Mutating a minibinder against a bacterial effector binding domain

Our target is a bacterial transcription activator effector binding domain-containing protein.

Here is the target sequence: MKRTIGYNQTLQFEHVISRYYITNSEETGQCFEDAMKTIFDAGYSLAENFFYSTNSDIRDEEELLIQVFLPVNEQNQDNLPEDYRFQTYFQVNNLLATRVKGDSSNGFSEALGDLLGYVVETELEVTSPIFYCPEVVNEVVYTDLMIGVKPTSE

And here is the starting minibinder: SFFEDMTEEEIREKAEELSELFKGKIPVEIVMEAIRFLIENGQLKNGDKIAKIYLVRYLFAIYKQYQ

Modelled complex:
């Protein structure tokens, strides 16, 4: 195994605004800017790091269904556009995670392959979409790739 | 994303857009320094599909320091 895989990780937030986008691999950043502008204009502020998930076949780079997640400090103000969802509780447990210094798409493909290979090797079942969590460590930006798992049913 | 080829004037223009995204809470000059820093560290490469996400994430870390 070429990289460290963490297990028993959790994504947990009290207030999360999210939205689905149909986009492509080159325009994912624009989705975040659009979503951030929308929630900031509506009076919300980010409480935590933002993240996203891929909810479609990632091999189809021209038509990706993603969900953008923006943890916020405020309770629901009932003022978001129709395409936005407010969750008063968000939690995904039992995540496997690996870290990528993500300045190229090859790094994501290799990290995802290592993560899914671990799933197969250890007889786990996937229970969530893939989550992508940008992080800053010592002024270097990384992405944590995470996927929910459980033991395979017998 | 063509960050590596930006002139100082282009960096300022981008920094003004991003400062506005954060409602002016991050001064334009600070955003400019962040852009230069990330370019120097190879984190904002031309053609990098996630370069913009990384810039916004790094600016959010700075924004939290200004809270």
């Amino acid at each position: 195994m070429k990289r460290t895989i963490g297990y028993n990780q959790t994504l947990q937030f009290e207030h999360v605004i999210s939205r689905y986008y149909i986009t492509n691999s080159e325009e994912t950043g624009q989705c975040f800017e659009d979503a951030m502008k929308t929630i900031f204009d509506a009076g919300y502020s980010l409480a935590e790091n933002f993240f996203y998930s891929t909810n479609s076949d990632i091999r189809d780079e021209e038509e990706l269904l993603i969900q953008v997640f923006l943890p916020v400090n405020e309770q629901n103000q009932d003022n978001l556009p129709e395409d936005y969802r407010f969750q008063t509780y968000f939690q995904v447990n039992n995540l496997l995670a690996t870290r990528v210094k993500g300045d190229s798409s090859n790094g994501f493909s290799e990290a995802l392959g290592d993560l899914l290979g671990y799933v197969v090797e250890t007889e786990l079942e996937v229970t969530s979409p893939i989550f992508y969590c940008p992080e800053v460590v010592n002024e270097v930006v990384y992405t944590d790739l995470m996927i929910g798992v459980k033991p395979t049913s017998e | 994303s063509f960050f590596e080829d930006m002139t100082e004037e282009e960096i300022r223009e981008k920094a003004e857009e991003l400062s506005e995204l954060f409602k002016g809470k991050i001064p334009v000059e600070i955003v400019m320094e962040a852009i230069r820093f990330l370019i120097e560290n190879g984190q904002l490469k031309n053609g990098d599909k996630i370069a913009k996400i990384y810039l916004v994430r790094y600016l959010f870390a700075i924004y939290k320091q200004y809270q």

Every structure we discuss is a model, and every binding outcome is predicted from those models rather than measured.

We begin with Y to T at position 58, in the binder's third helix, where the tyrosine rests against target V136, E139 and V141. This variant is expected to be a much weaker binder than the start, which remains our working design. It cannot be placed reliably, perhaps because threonine is too short to cover that patch.

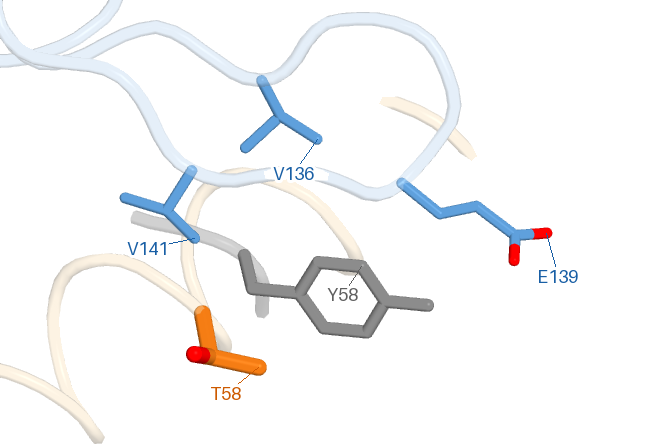
Y to T at position 58, with the old side chain gray, the new one orange, and target V136, E139 and V141 blue. The close-ups each come from a single predicted structure, whose polar contacts are dashed; the text counts only contacts that most of the models share.

Now take Y to F at position 58, against those same target residues. Again we expect a much weaker binder, with no dependable model of the complex. Phenylalanine keeps the ring, so the tyrosine hydroxyl may matter, although the contacts do not show why.

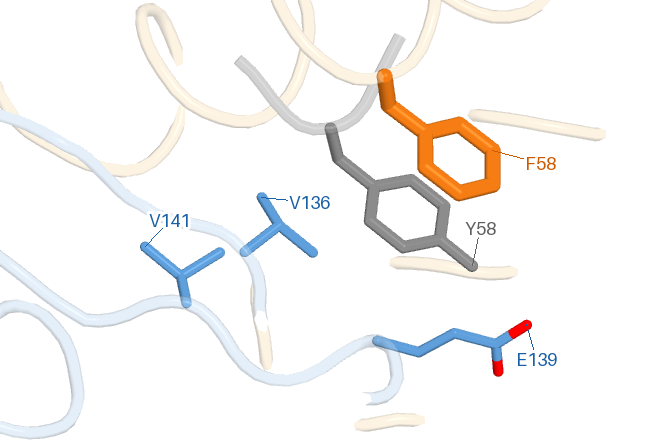
Y to F at position 58, beside target V136, E139 and V141.

Next door is R to L at position 57. The arginine touches target F50 and P134 through V136, hydrogen bonds to N49 and the P134 backbone, and forms a salt bridge with E135. The prediction is a weaker binder. Its placement is uncertain, but leucine plausibly offers too little in exchange for those polar bonds.

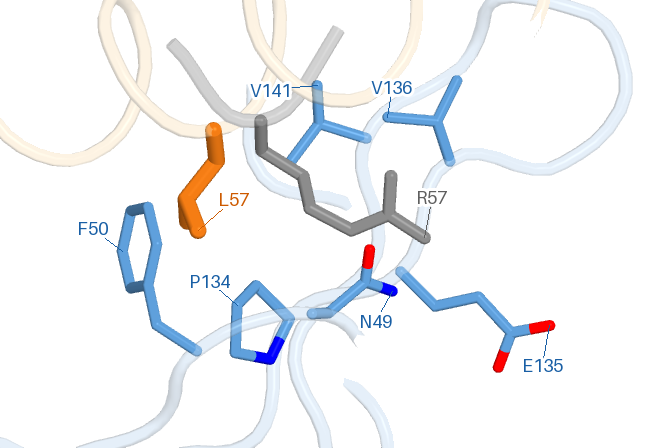
R to L at position 57, with target N49, F50, P134 and E135.

What about R to I at position 57, replacing the same arginine contacts? This too is expected to be a weaker binder. We have no trustworthy geometry, though in this sequence isoleucine apparently fails to compensate. The arginine stays.

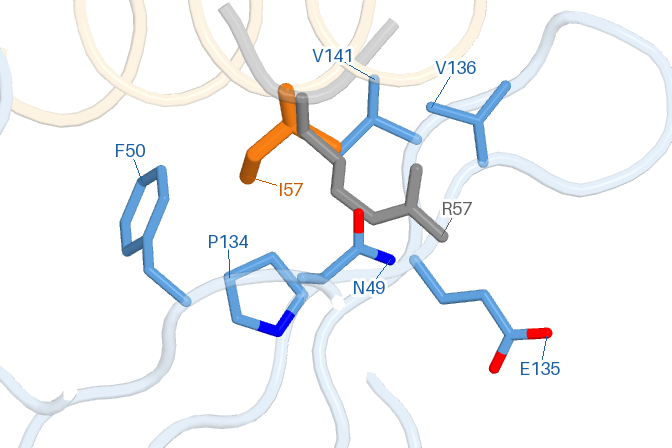
R to I at position 57, with target N49, F50, P134 and E135.

One helical turn back, we try I to Y at position 53, where isoleucine nestles among target T28, G29, F32, Y52 and P134. A much weaker binder is expected. No clear binding arrangement emerges, and the ring may simply be too large for this pocket.

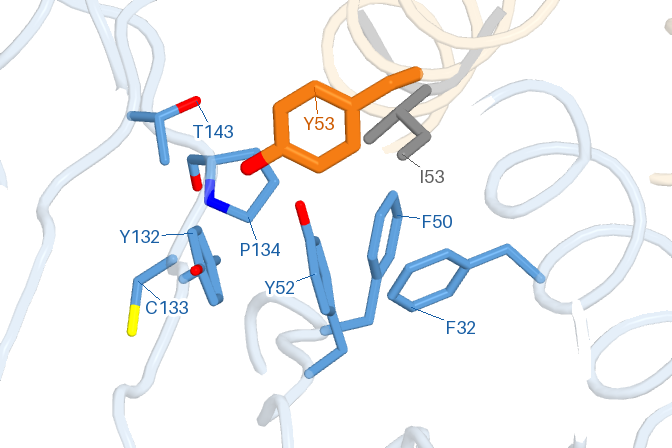
I to Y at position 53, laid onto the working design's pose, among target F32, F50, Y52 and P134.

Over in the first helix comes L to R at position 21. The leucine lies against target M36 and K37. We expect a far weaker binder, and its position is unresolved. A likely cause is trading a hydrophobic contact for a positive charge beside the target's lysine.

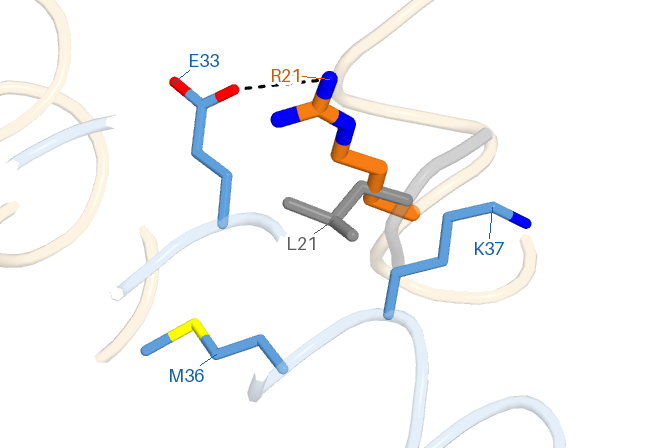
L to R at position 21, near target E33, M36 and K37.

Back in the third helix, consider Y to F at position 54. This tyrosine contacts target G102, V141 and Y142 and hydrogen bonds to T143. The variant is expected to be a much weaker binder. Without a reliable complex, we can only infer that the hydroxyl helps here.

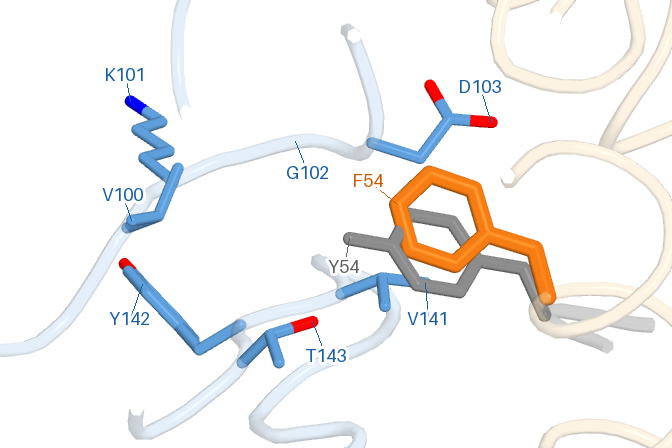
Y to F at position 54, with target G102, V141, Y142 and T143.

With L to Q at position 21, we revisit the leucine beside target M36 and K37. The expectation is a much weaker binder, with no settled placement. Glutamine is uncharged, so lost hydrophobic contact is the simpler explanation for both mutations here.

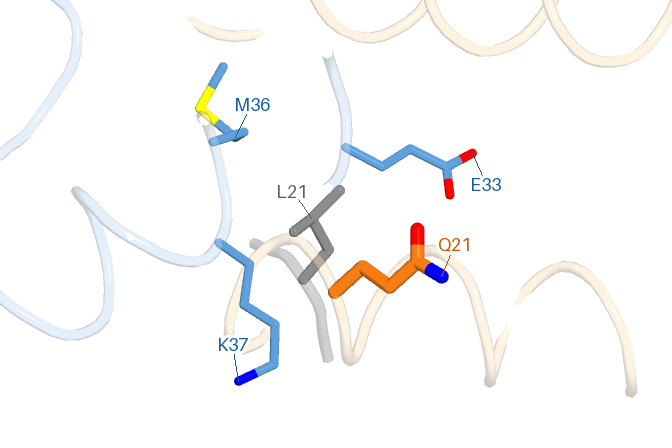
L to Q at position 21, near target E33, M36 and K37.

Next is A to V at position 61, where the third helix only grazes target V136. This is predicted to be a far weaker binder. The model leaves its contacts uncertain; branched valine might crowd the site or suit the helix less well.

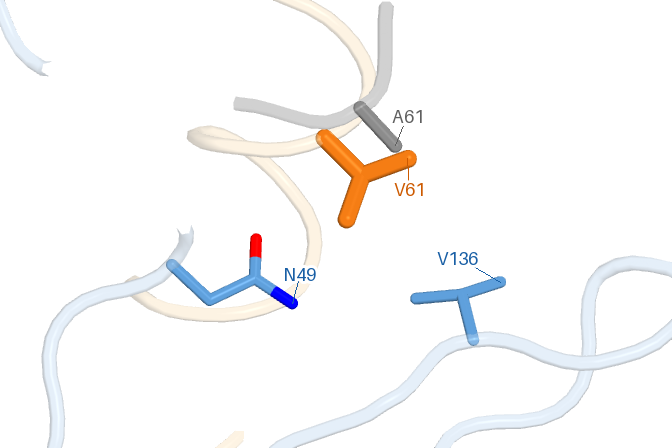
A to V at position 61, beside target N49 and V136.

In the loop before that helix, we have D to E at position 48. The aspartate just brushes target G102, D103 and S104. We expect a much weaker binder, with no convincing fit. The charge is unchanged, and such light contacts do not explain the result.

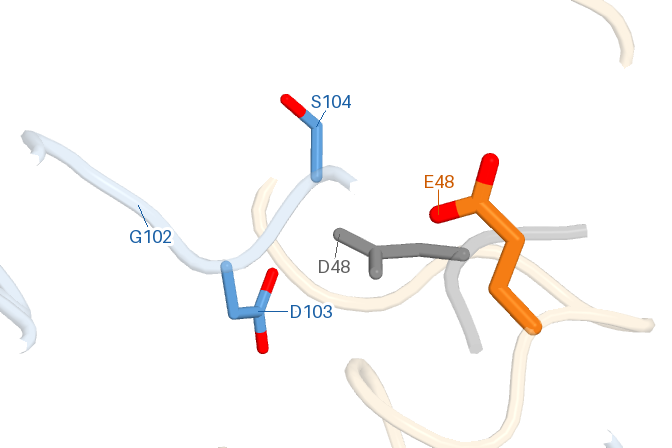
D to E at position 48, near target G102, D103 and S104.

Now try Y to Q at position 54, replacing the ring against target G102, V141 and Y142 and the hydroxyl bonded to T143. A much weaker binder is again expected, its placement doubtful. Taken with phenylalanine, this suggests the site prefers a ring and a polar tip together.

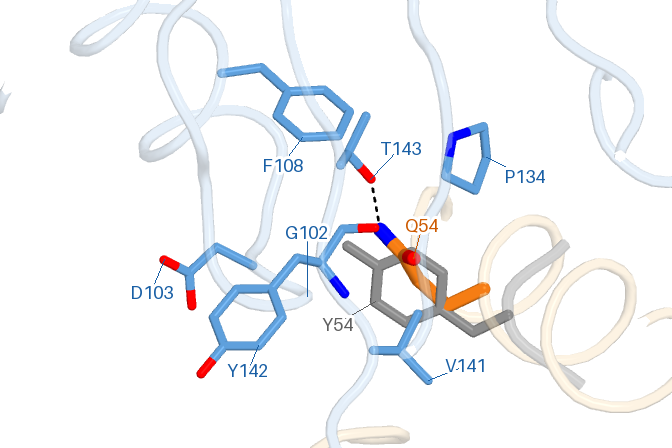
Y to Q at position 54, with target G102, V141, Y142 and T143.

At the start of the third helix comes I to N at position 50, where isoleucine touches target F108. This variant is expected to be a stronger binder, and it becomes the working design. Asparagine still meets F108, while binder Y54 loses its hydrogen bond to target T143, so that particular bond seems dispensable. The contacts do not explain the gain, though a polar residue may suit this helix end.

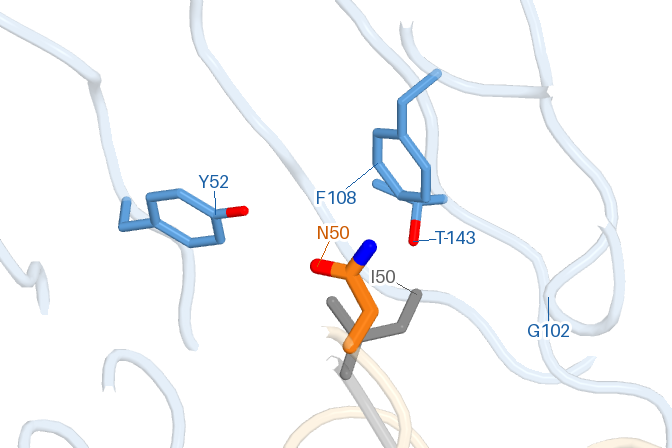
I to N at position 50, with target Y52, G102, F108 and T143.

Carrying N50 forward, we make I to S at position 53, in the pocket that includes target F32, Y52 and P134. The prediction is a much weaker binder that cannot be positioned with confidence. Serine is probably too small and polar, just as tyrosine was probably too bulky.

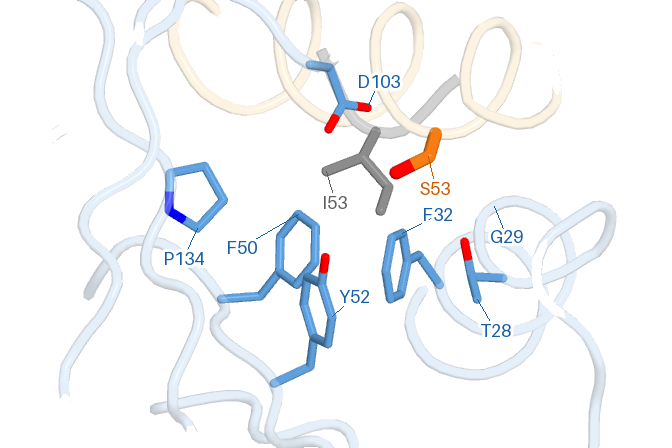
I to S at position 53, among target T28, G29, F32, Y52 and P134.

We return to R to L at position 57, where arginine still bonds with target N49, P134 and E135. Against the new working design, this is expected to be a far weaker binder. Its geometry is unresolved, and leucine again seems a poor replacement for those bonds.

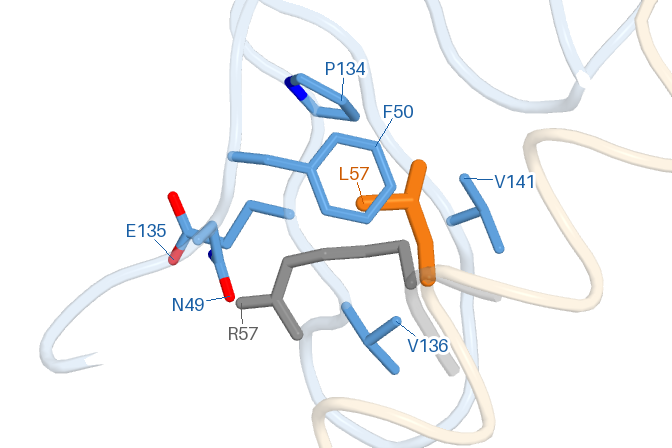
R to L at position 57, beside target N49, F50, P134 and E135.

Next comes K to Y at position 52, also in the third helix. The lysine lies along target G29 and E33 and hydrogen bonds to Q30. We expect a much weaker binder, without a dependable complex. A flexible, positive side chain probably suits the neighborhood of acidic E33 better than a rigid ring.

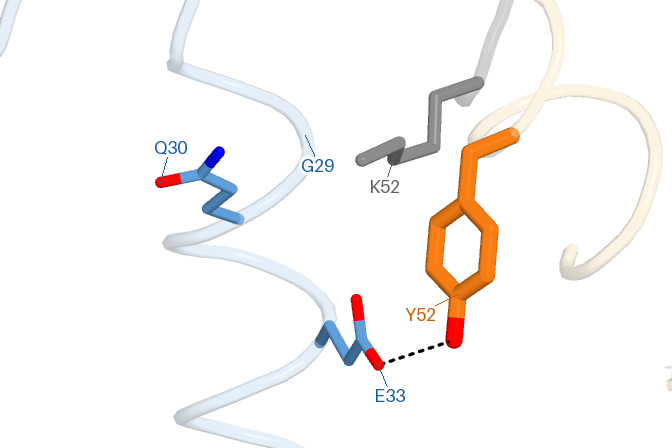
K to Y at position 52, with target G29, Q30 and E33.

Now we repeat R to I at position 57, replacing the arginine that bonds with target N49, P134 and E135. This time a stronger binder is expected, and the mutation joins the working design. Isoleucine sits against target N49, F50, P134 and V141, and binder Q43 gains contact with target V140. Only position 50 distinguishes this from the earlier isoleucine variant. Perhaps binder N50 lets the helix settle in a way that accommodates isoleucine's shape but not leucine's.

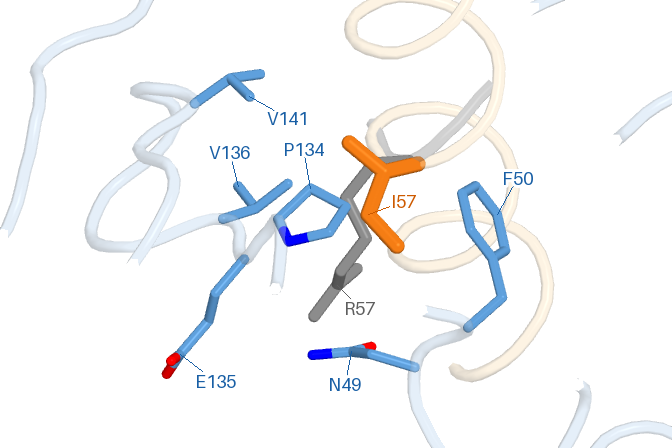
R to I at position 57, beside target N49, F50, P134 and V141.

Its neighbor is next, with V to L at position 56. The valine touches target M36 and F50. This variant is expected to be a much stronger binder, so we keep it. Leucine holds both contacts and reaches target F32 and E33, probably filling the hydrophobic space more fully. Binder K52 gains a salt bridge to target E33, and binder I53 gains contact with target G29. Meanwhile, E33 loses its salt bridge with binder K14 and its contact with binder L21.

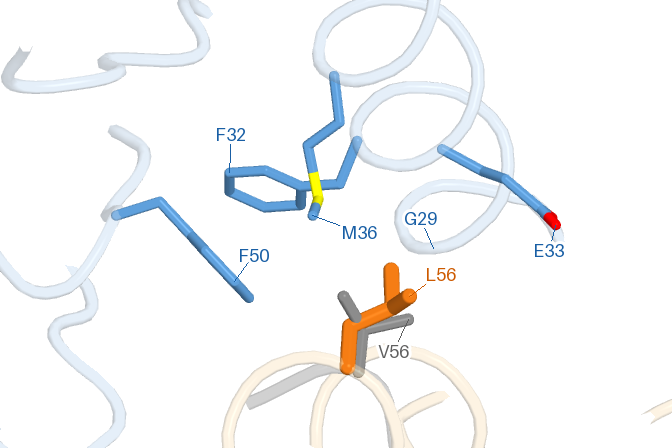
V to L at position 56, among target F32, E33, M36 and F50.

From there we try N to I at position 50, reverting the asparagine beside target F108. A much weaker binder is predicted, so asparagine stays. Isoleucine also touches F108, but binder F22 loses contact with target F40. That distant change hints that position 50 influences how the whole binder sits.

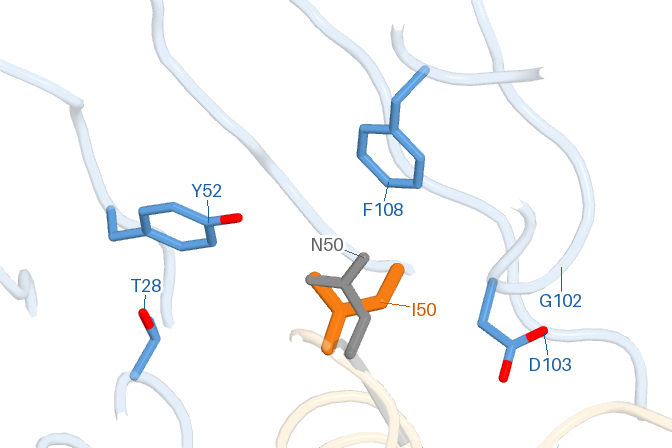
N to I at position 50, with target Y52, G102, D103 and F108.

Now consider Q to H at position 43, a loop glutamine that hydrogen bonds to the backbone of target V141. We expect a much weaker binder and keep the glutamine. Histidine makes only glancing contact with target D103, so the loop has probably lost an anchor.

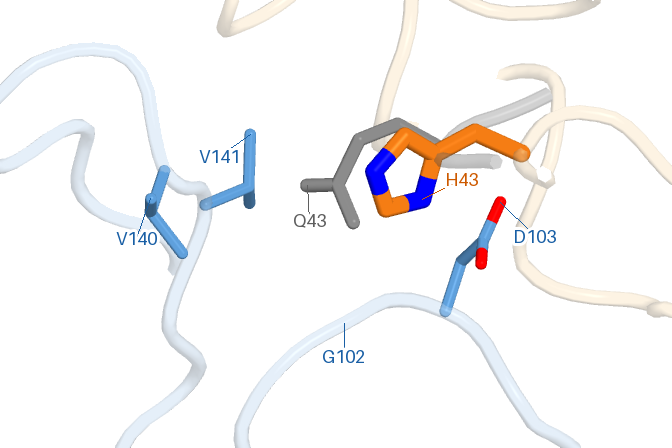
Q to H at position 43, near target G102, D103, V140 and V141.

The best design overall therefore carries I to N at position 50, V to L at position 56 and R to I at position 57. Its interface is modeled with confidence, and it is expected to be a much stronger binder than the start.

Here is its sequence: SFFEDMTEEEIREKAEELSELFKGKIPVEIVMEAIRFLIENGQLKNGDKNAKIYLLIYLFAIYKQYQ

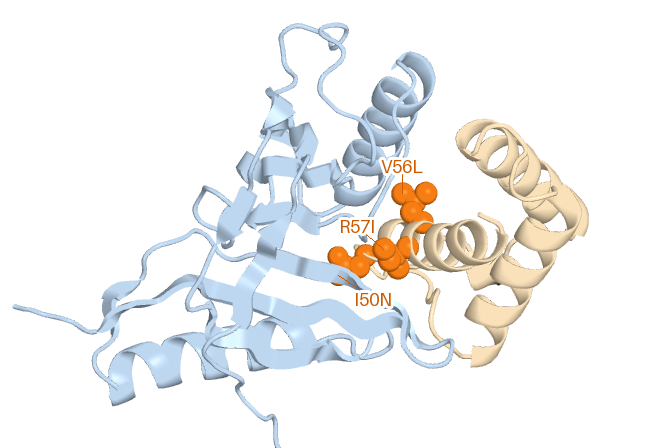
The final complex, with the target pale blue, the binder pale orange, and side chains that differ from the start as orange spheres.

So what does this target want? The predictions favor a third helix with well-fitted aliphatic side chains, I53, L56 and I57, against target F32, M36, F50 and P134. They favor asparagine at binder position 50, and I57 comes out ahead only with that asparagine present. Around this core they prefer tyrosines at binder positions 54 and 58, leucine at 21 beside target M36, lysine at 52 near target E33, and glutamine at 43 to reach the target's V141 backbone. They argue against a bulky ring or a small polar residue at 53, polar residues at 21, leucine at 57, and removing either tyrosine's hydroxyl. Even modest enlargement of binder D48 or A61 is disfavored, though both start with only faint contact with the target.